Student: The target is LYR motif-containing protein 2 from Mycena: MVLTLRHFILKQQVFNLYRYAIRNTRAIHDPLTRKETIMWIRAEFERNRHLTDLALIEDKLKMGRRELKQVLPTASSSSHSH

The starting antibody Fv, numbered sequentially along each chain, is: VH: EVQLQESGPSLVKPSQTLSLTCSVTGDPITSLQRSWIRKFPGNKLEYMGYILNRNYKYYHPSLKSRISITRDTSKNQHYLQLSSVTTEDTATYYCANQYLEYWGEGTLVTVSA VL: DIVLTQSPATLSVTPGDSVSLSCRASQSVSKSLHWYQQKSHESPRLLIKYASILESGIPSRFSGSGSGTDFTLSINSVETEDFGMYFCQQSLDLPYTFGGGTKLEIK

This is the structural model for those sequences.
Amino acid sequence: MVLTLRHFILKQQVFNLYRYAIRNTRAIHDPLTRKETIMWIRAEFERNRHLTDLALIEDKLKMGRRELKQVLPTASSSSHSH
Amino acid sequence: EVQLQESGPSLVKPSQTLSLTCSVTGDPITSLQRSWIRKFPGNKLEYMGYILNRNYKYYHPSLKSRISITRDTSKNQHYLQLSSVTTEDTATYYCANQYLEYWGEGTLVTVSA
Amino acid sequence: DIVLTQSPATLSVTPGDSVSLSCRASQSVSKSLHWYQQKSHESPRLLIKYASILESGIPSRFSGSGSGTDFTLSINSVETEDFGMYFCQQSLDLPYTFGGGTKLEIK
Repeated sequence: MVLTLRHFILKQQVFNLYRYAIRNTRAIHDPLTRKETIMWIRAEFERNRHLTDLALIEDKLKMGRRELKQVLPTASSSSHSH
Repeated sequence: EVQLQESGPSLVKPSQTLSLTCSVTGDPITSLQRSWIRKFPGNKLEYMGYILNRNYKYYHPSLKSRISITRDTSKNQHYLQLSSVTTEDTATYYCANQYLEYWGEGTLVTVSA
Repeated sequence: DIVLTQSPATLSVTPGDSVSLSCRASQSVSKSLHWYQQKSHESPRLLIKYASILESGIPSRFSGSGSGTDFTLSINSVETEDFGMYFCQQSLDLPYTFGGGTKLEIK
């Protein structure tokens, strides 16, 4: 694997998304649901942390941001269908 | 190594509820989103839905009124219930992990009077 | 729902032949397209994930290509254990959907 500036920038964005996701689980009221959501977030990031294809990493970041908006409770994104 | 195994009755009468259990062994904590898929006669595969936790689930729209997917994390099991079955629900039912990388052996469920 | 159309429906070949299987999506699935093999009386087995990434333990004679709507699974020098059904599956949008399959059979 050849490390570039773009690799470092993308890795930082991944770490920032992870921290954001974990921090926002604090708004989940049910303790069991909160624990399971934290475990899911950790498993998703661990599964993807070894990706080296930059285009795939970018796609996964976009998809991850979209999924987290649906999973995490936030004041601005609540109450969509199902 | 992750292993999944379906269990439940192989014969169900019309109008009854089909109930299946998926037991997971190996590395179950790294994948909490659990899926159900069925394969009809004629090789048509249908993704039925998943469960992440009790507050976040997905059901195929055509099944939404009849399907329930639940889980018991302490037993590493998840469950499928499909109510009001008809002969059109005859299929081989599979459970799988989040990325559909690991599938159970499958169990044929026949709906017949 | 995103419809996946596989062609041909059946492909008859002699071991040693090289073949290509097609999967076309009704709308773009980016690279979220996966290939499975299912032999008689077995569960589906993941071969290729995200269009082109070979799953661990899968022989290198399998390869995948494509992005968007057009995808290809290639088998270089078919072996006797390769006969069976092949399905594509998309994971971009829910419900996830599968293609109708291509049967690879001995000529």

Tutor: Every structure and outcome we discuss is a computational prediction, not a measurement.

Student: What do heavy-chain N55S and Y56V, in CDR-H2, do in the first trial?

Tutor: The design ranks about the same, so the start remains the parent sequence, the one we build on. Position 55 only grazes target T33 either way. Valine at 56 still rests against target V71 but gives up the tyrosine's hydrogen bond and packing with target Q70, at no apparent net cost.

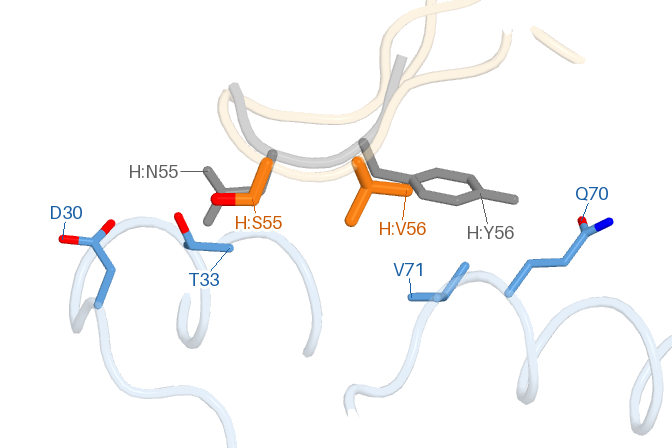
Heavy-chain N55S and Y56V, with old side chains gray, new ones orange, and target D30, T33, Q70 and V71 blue. These views use one predicted model apiece and draw its polar contacts as dashes; some don't hold up in repeat predictions, and the text doesn't count them.

Student: What about heavy-chain Q98R, in CDR-H3?

Tutor: It ranks higher and becomes the parent sequence. The glutamine hydrogen-bonds to target E44, whereas the longer, positive arginine forms a salt bridge with target E67. That charge pairing plausibly explains the gain, though neighbours adjust too: heavy-chain Q33 takes over from heavy-chain L32 against target W40, and heavy-chain R54 meets target T33.

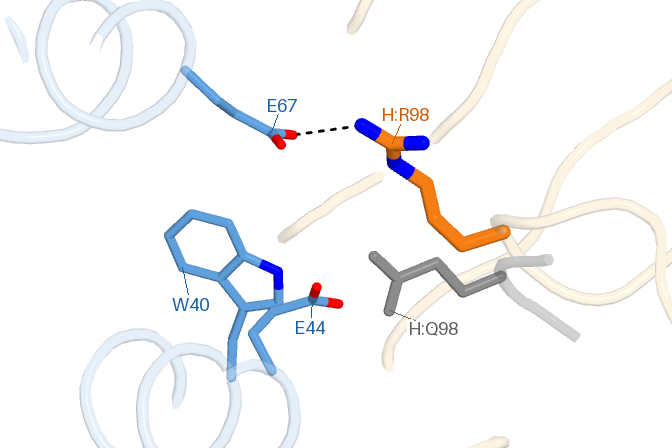
Heavy-chain Q98R with target W40, E44 and E67.

Student: And heavy-chain Q33W, in CDR-H1?

Tutor: That ranks lower and is dropped. Tryptophan lies against target W40 just as glutamine does, so its bulk finds no new partner, while heavy-chain R54 loses touch with target T33.

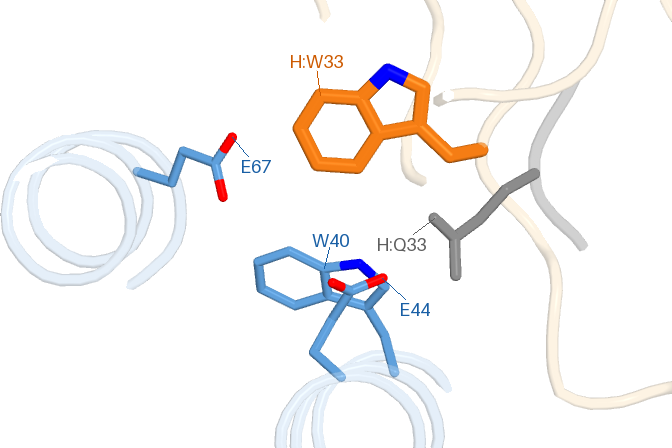
Heavy-chain Q33W with target W40, E44 and E67.

Student: How does heavy-chain Y56H fare together with heavy-chain Y99N, in CDR-H3?

Tutor: The pair ranks lower. In the parent sequence, Y56 covers target Q70 and V71, and Y99 lies along target E44 and R47, hydrogen-bonding to E44. Smaller side chains may cover these helical surfaces less well, but the variant cannot be placed reliably, and neither edit can be blamed alone.

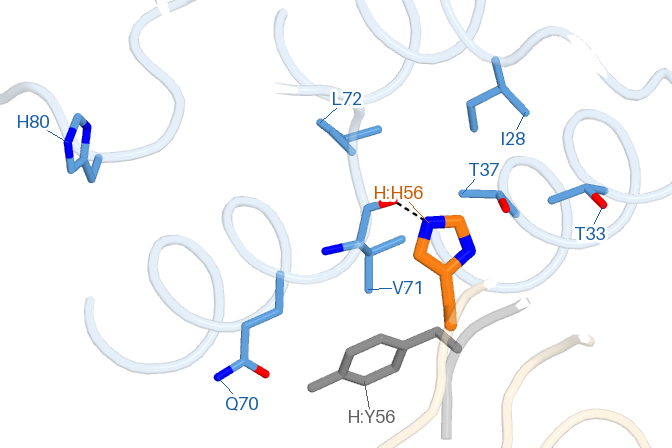
Heavy-chain Y56H with target residues including Q70 and V71.

Student: Suppose the only edit is heavy-chain Y99W.

Tutor: The rank is essentially unchanged, and the parent sequence keeps its tyrosine. Tryptophan also offers a flat ring and a hydrogen-bond donor, and it reproduces the bond to target E44 and the packing along target E44 and R47. Elsewhere, heavy-chain I29 leaves target M39.

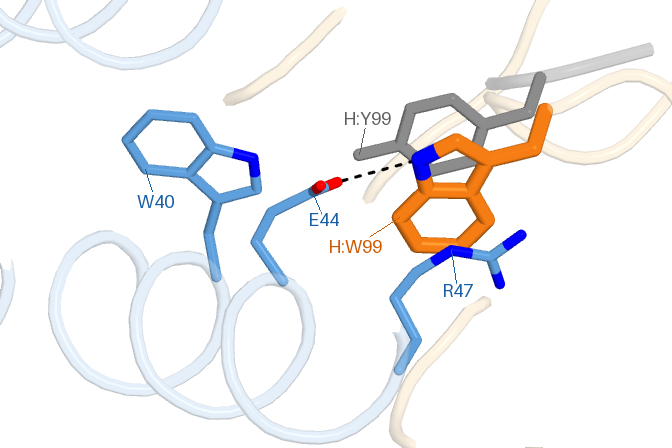
Heavy-chain Y99W with target W40, E44 and R47.

Student: What comes of heavy-chain L52Y, in CDR-H2, with light-chain S91I, in CDR-L3?

Tutor: This trial ranks lower. Tyrosine keeps the leucine's contacts with target W40 and V71 and adds target E67, while position 91 still hardly reaches target M63. However, heavy-chain N53 loses its hydrogen bond to target T37, and heavy-chain Y99 comes off target R47. The larger ring may disturb its neighbours, though the edits are not separated.

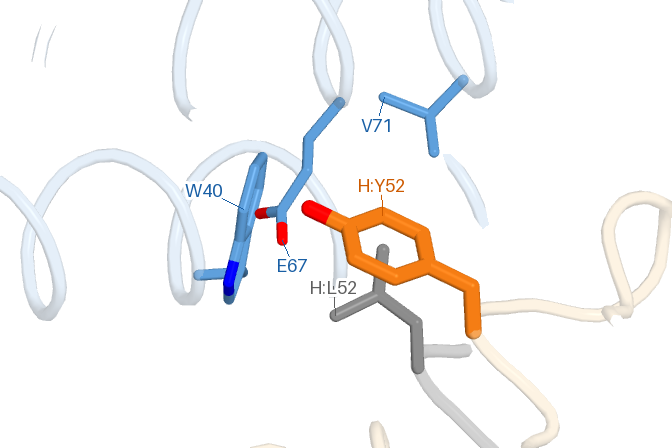
Heavy-chain L52Y with target W40, E67 and V71.

Student: And heavy-chain E101W, in CDR-H3?

Tutor: It ranks far lower. The glutamate forms a salt bridge with target R47, which a bulky, neutral tryptophan cannot replace, and no dependable arrangement of the complex emerges. I infer that a negative charge matters here.

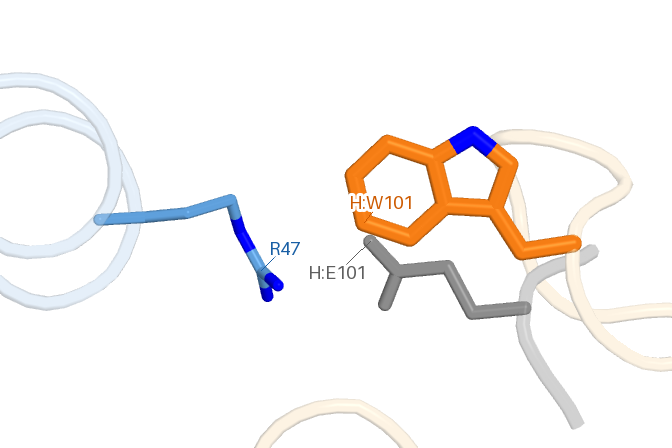
Heavy-chain E101W with target R47.

Student: What happens with heavy-chain Y99R plus light-chain L92F, in CDR-L3?

Tutor: Together they rank far lower. In the parent sequence, Y99 sits against target E44 and R47, and L92 has a backbone hydrogen bond with target R66. The new complex is too uncertain to read contacts from. An arginine beside target R47 could be repelled, but the phenylalanine may also contribute.

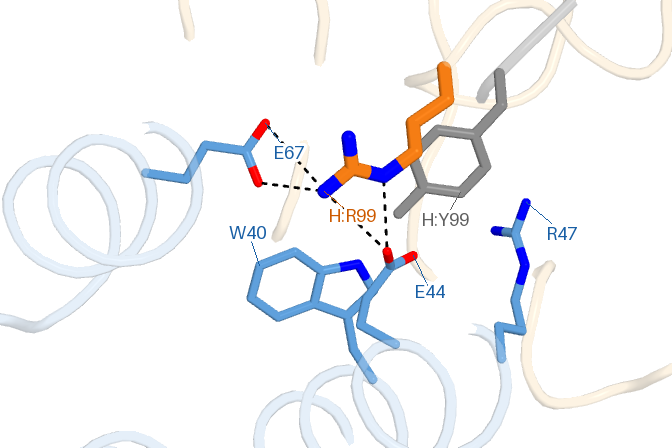
Heavy-chain Y99R with target W40, E44, R47 and E67.

Student: How does heavy-chain Q33Y do?

Tutor: Lower than the parent sequence, which stays. Glutamine sits against target W40, but tyrosine only brushes it. Heavy-chain N53 and R54 also lose their respective contacts with target T37 and T33, suggesting that this ring fits poorly among its neighbours.

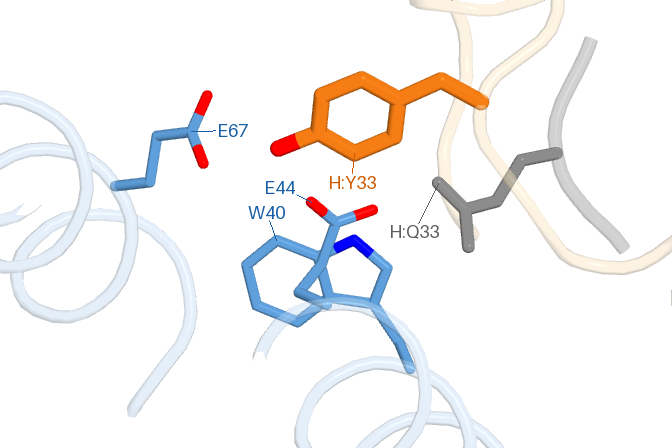
Heavy-chain Q33Y with target W40, E44 and E67.

Student: What about light-chain Y50F, in CDR-L2?

Tutor: The edit ranks lower. Phenylalanine preserves the packing against target L56 and K60 but lacks the hydroxyl that hydrogen-bonds to that lysine. The missing bond may matter in this setting, although heavy-chain R54 also slips off target T33.

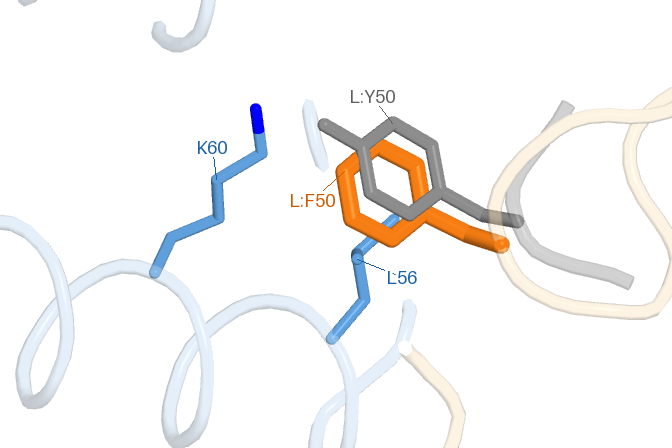
Light-chain Y50F with target L56 and K60.

Student: And heavy-chain Q33F combined with heavy-chain N53V, in CDR-H2?

Tutor: They rank about level with the parent sequence and are not kept. Phenylalanine stays against target W40, and valine trades the hydrogen bond to target T37 for nonpolar contact with target T37, W40 and V71. Heavy-chain R54 gains contacts too, but light-chain D93 loses its salt bridge to target R66, so gains and losses may cancel.

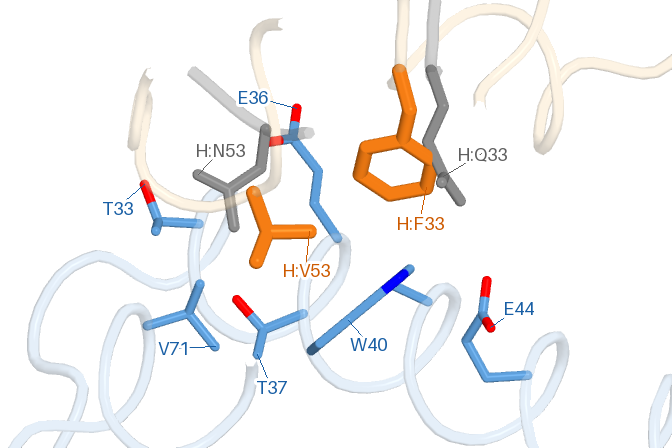
Heavy-chain Q33F and N53V with target residues including T37, W40 and V71.

Student: What do light-chain S32I, in CDR-L1, and light-chain S91E do?

Tutor: This design ranks higher, and both edits enter the parent sequence. Each serine scarcely reaches target M63. Isoleucine now packs against that methionine, a good hydrophobic match, while glutamate only skims target R47 and M63. Light-chain L92 also settles onto target M63, and light-chain Y50 onto target L51. Better nonpolar coverage is a plausible reason, but the credit belongs to the pair.

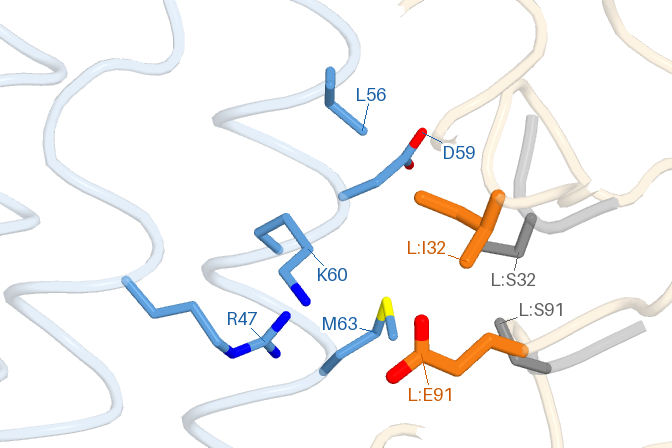
Light-chain S32I and S91E with target residues including R47, K60 and M63.

Student: How does heavy-chain Q33W behave in this parent sequence?

Tutor: Here it ranks about the same, so glutamine stays. The tryptophan extends beyond target W40 to target M39 and A43, but heavy-chain R54 again loses target T33. The wider contact brings no evident benefit.

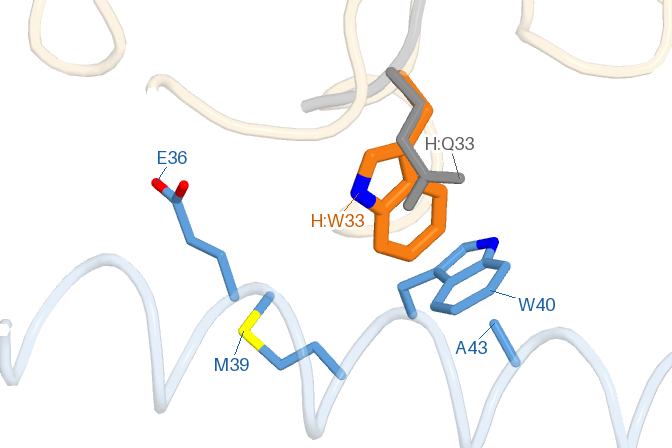
Heavy-chain Q33W with target E36, M39, W40 and A43.

Student: And heavy-chain Y99W in this parent sequence?

Tutor: Now it ranks higher and is carried forward. Tryptophan retains the tyrosine's contacts with target E44 and R47 and also reaches target A43. Salt bridges appear between light-chain E91 and target R47 and between heavy-chain R54 and target E36, and light-chain Y50 hydrogen-bonds to target N48. Since the same edit makes little difference before the light-chain pair arrives, its value seems to depend on them.

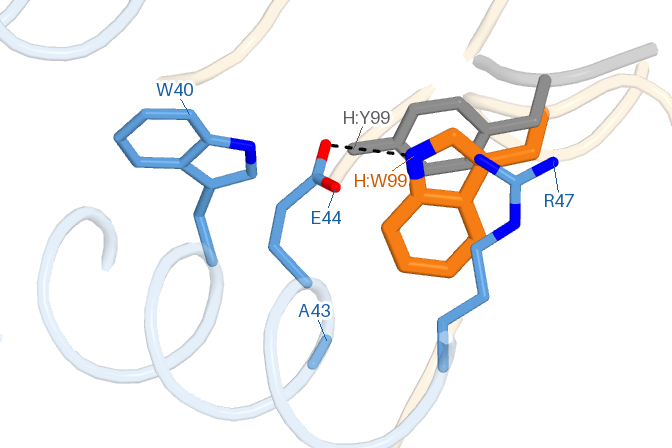
Heavy-chain Y99W with target W40, A43, E44 and R47.

Student: What about heavy-chain L32S, in CDR-H1, with heavy-chain Y56K?

Tutor: That combination ranks far lower. Leucine leans on target E36 and M39, whereas the small serine finds no lasting partner. Lysine keeps the hydrogen bond to target Q70 but loses the ring's packing with target Q70 and V71. The antibody shifts, and heavy-chain Y50 and N53 lose their hydrogen bonds to target E67 and T37. The lost nonpolar surface may be what holds it in position.

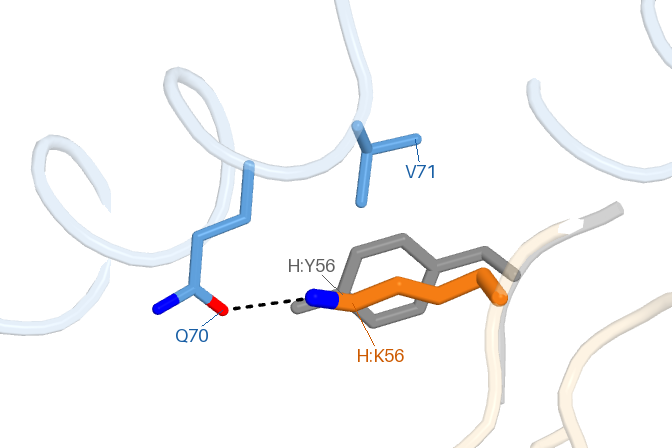
Heavy-chain Y56K with target Q70 and V71.

Student: How does light-chain Y50R compare?

Tutor: It ranks far lower than the parent sequence. Arginine still touches target L51 and L56, but it forfeits the hydrogen bonds to target N48 and K60 and puts a positive charge near target R47. Repulsion is a likely cause. Heavy-chain R54 also loses its hold on target T33 and E36.

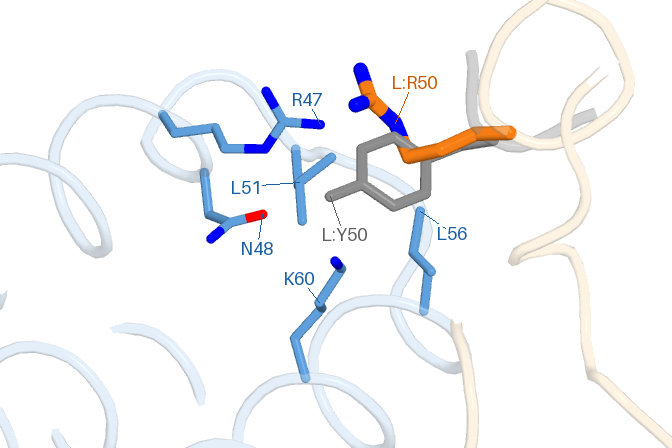
Light-chain Y50R with target R47, N48, L51, L56 and K60.

Student: What does heavy-chain Y56K do alone?

Tutor: By itself it ranks lower. Lysine hydrogen-bonds to target Q70 and touches target V71, but no longer lies against Q70, and the hydrogen bonds to target E67 and T37 again disappear. The drop is smaller than with heavy-chain L32S included, which suggests that the leucine contributes in its own right.

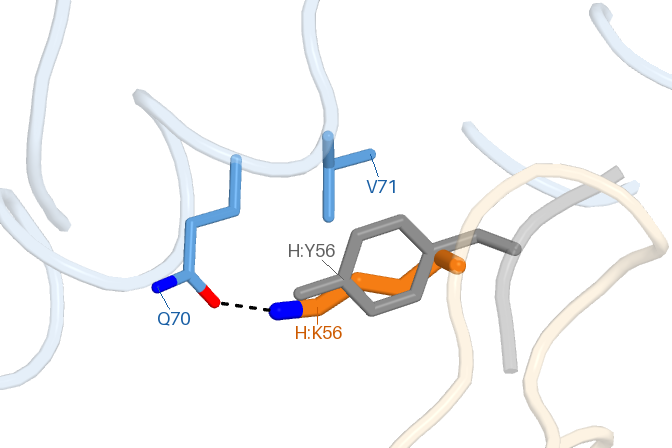
Heavy-chain Y56K with target Q70 and V71.

Student: And light-chain Y50N?

Tutor: The rank holds about steady, and tyrosine stays. Of the tyrosine's contacts, asparagine keeps only target L56, while light-chain I32 picks up target K60. The contacts do not explain why so much loss is tolerated, but the hydrogen bond to target K60 looks dispensable in this parent sequence.

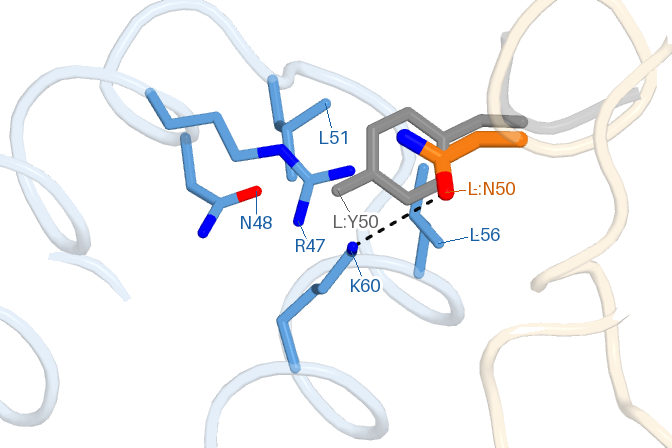
Light-chain Y50N with target R47, N48, L51, L56 and K60.

Student: Which design is best overall?

Tutor: The one carrying heavy-chain Q98R and Y99W with light-chain S32I and S91E. It ranks far higher than the start, and its interface is predicted with moderate confidence. Its sequence is: VH: EVQLQESGPSLVKPSQTLSLTCSVTGDPITSLQRSWIRKFPGNKLEYMGYILNRNYKYYHPSLKSRISITRDTSKNQHYLQLSSVTTEDTATYYCANRWLEYWGEGTLVTVSA VL: DIVLTQSPATLSVTPGDSVSLSCRASQSVSKILHWYQQKSHESPRLLIKYASILESGIPSRFSGSGSGTDFTLSINSVETEDFGMYFCQQELDLPYTFGGGTKLEIK

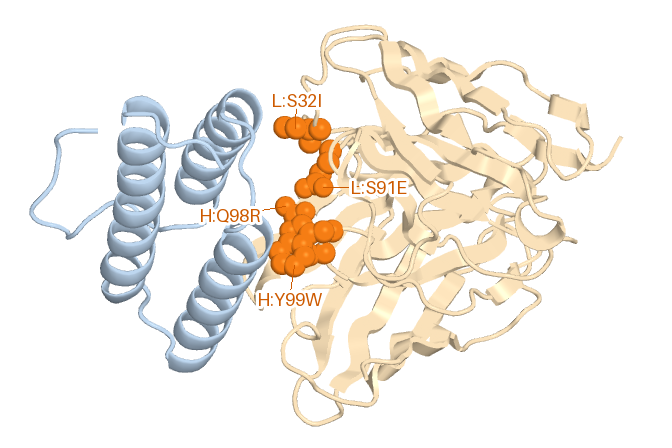
The final complex, with the target pale blue, the antibody pale orange, and side chains that differ from the start as orange spheres.

Student: So what does this target want from a binder?

Tutor: The predictions favor matched charges: arginine at heavy-chain 98 for target E67, and glutamate at heavy-chain 101 for target R47. They also favor, as a pair, glutamate at light-chain 91 for target R47 and K60 and hydrophobic isoleucine at light-chain 32 for target L56 and M63. With those present, heavy-chain 99 does best as tryptophan, a hydrogen-bonding ring across target A43, E44 and R47.

Around these, they favor keeping the leucines at heavy-chain 32 and 52, against target M39 and W40 respectively, and an uncharged side chain at heavy-chain 56 against target V71. Light-chain 50 does well with tyrosine and tolerates asparagine, while phenylalanine ranks lower where tried.

They disfavor positive charge near target R47, tryptophan at heavy-chain 101 and lysine at heavy-chain 56. Aromatic rings at heavy-chain 33 bring no gain over glutamine, even when they touch more of the target.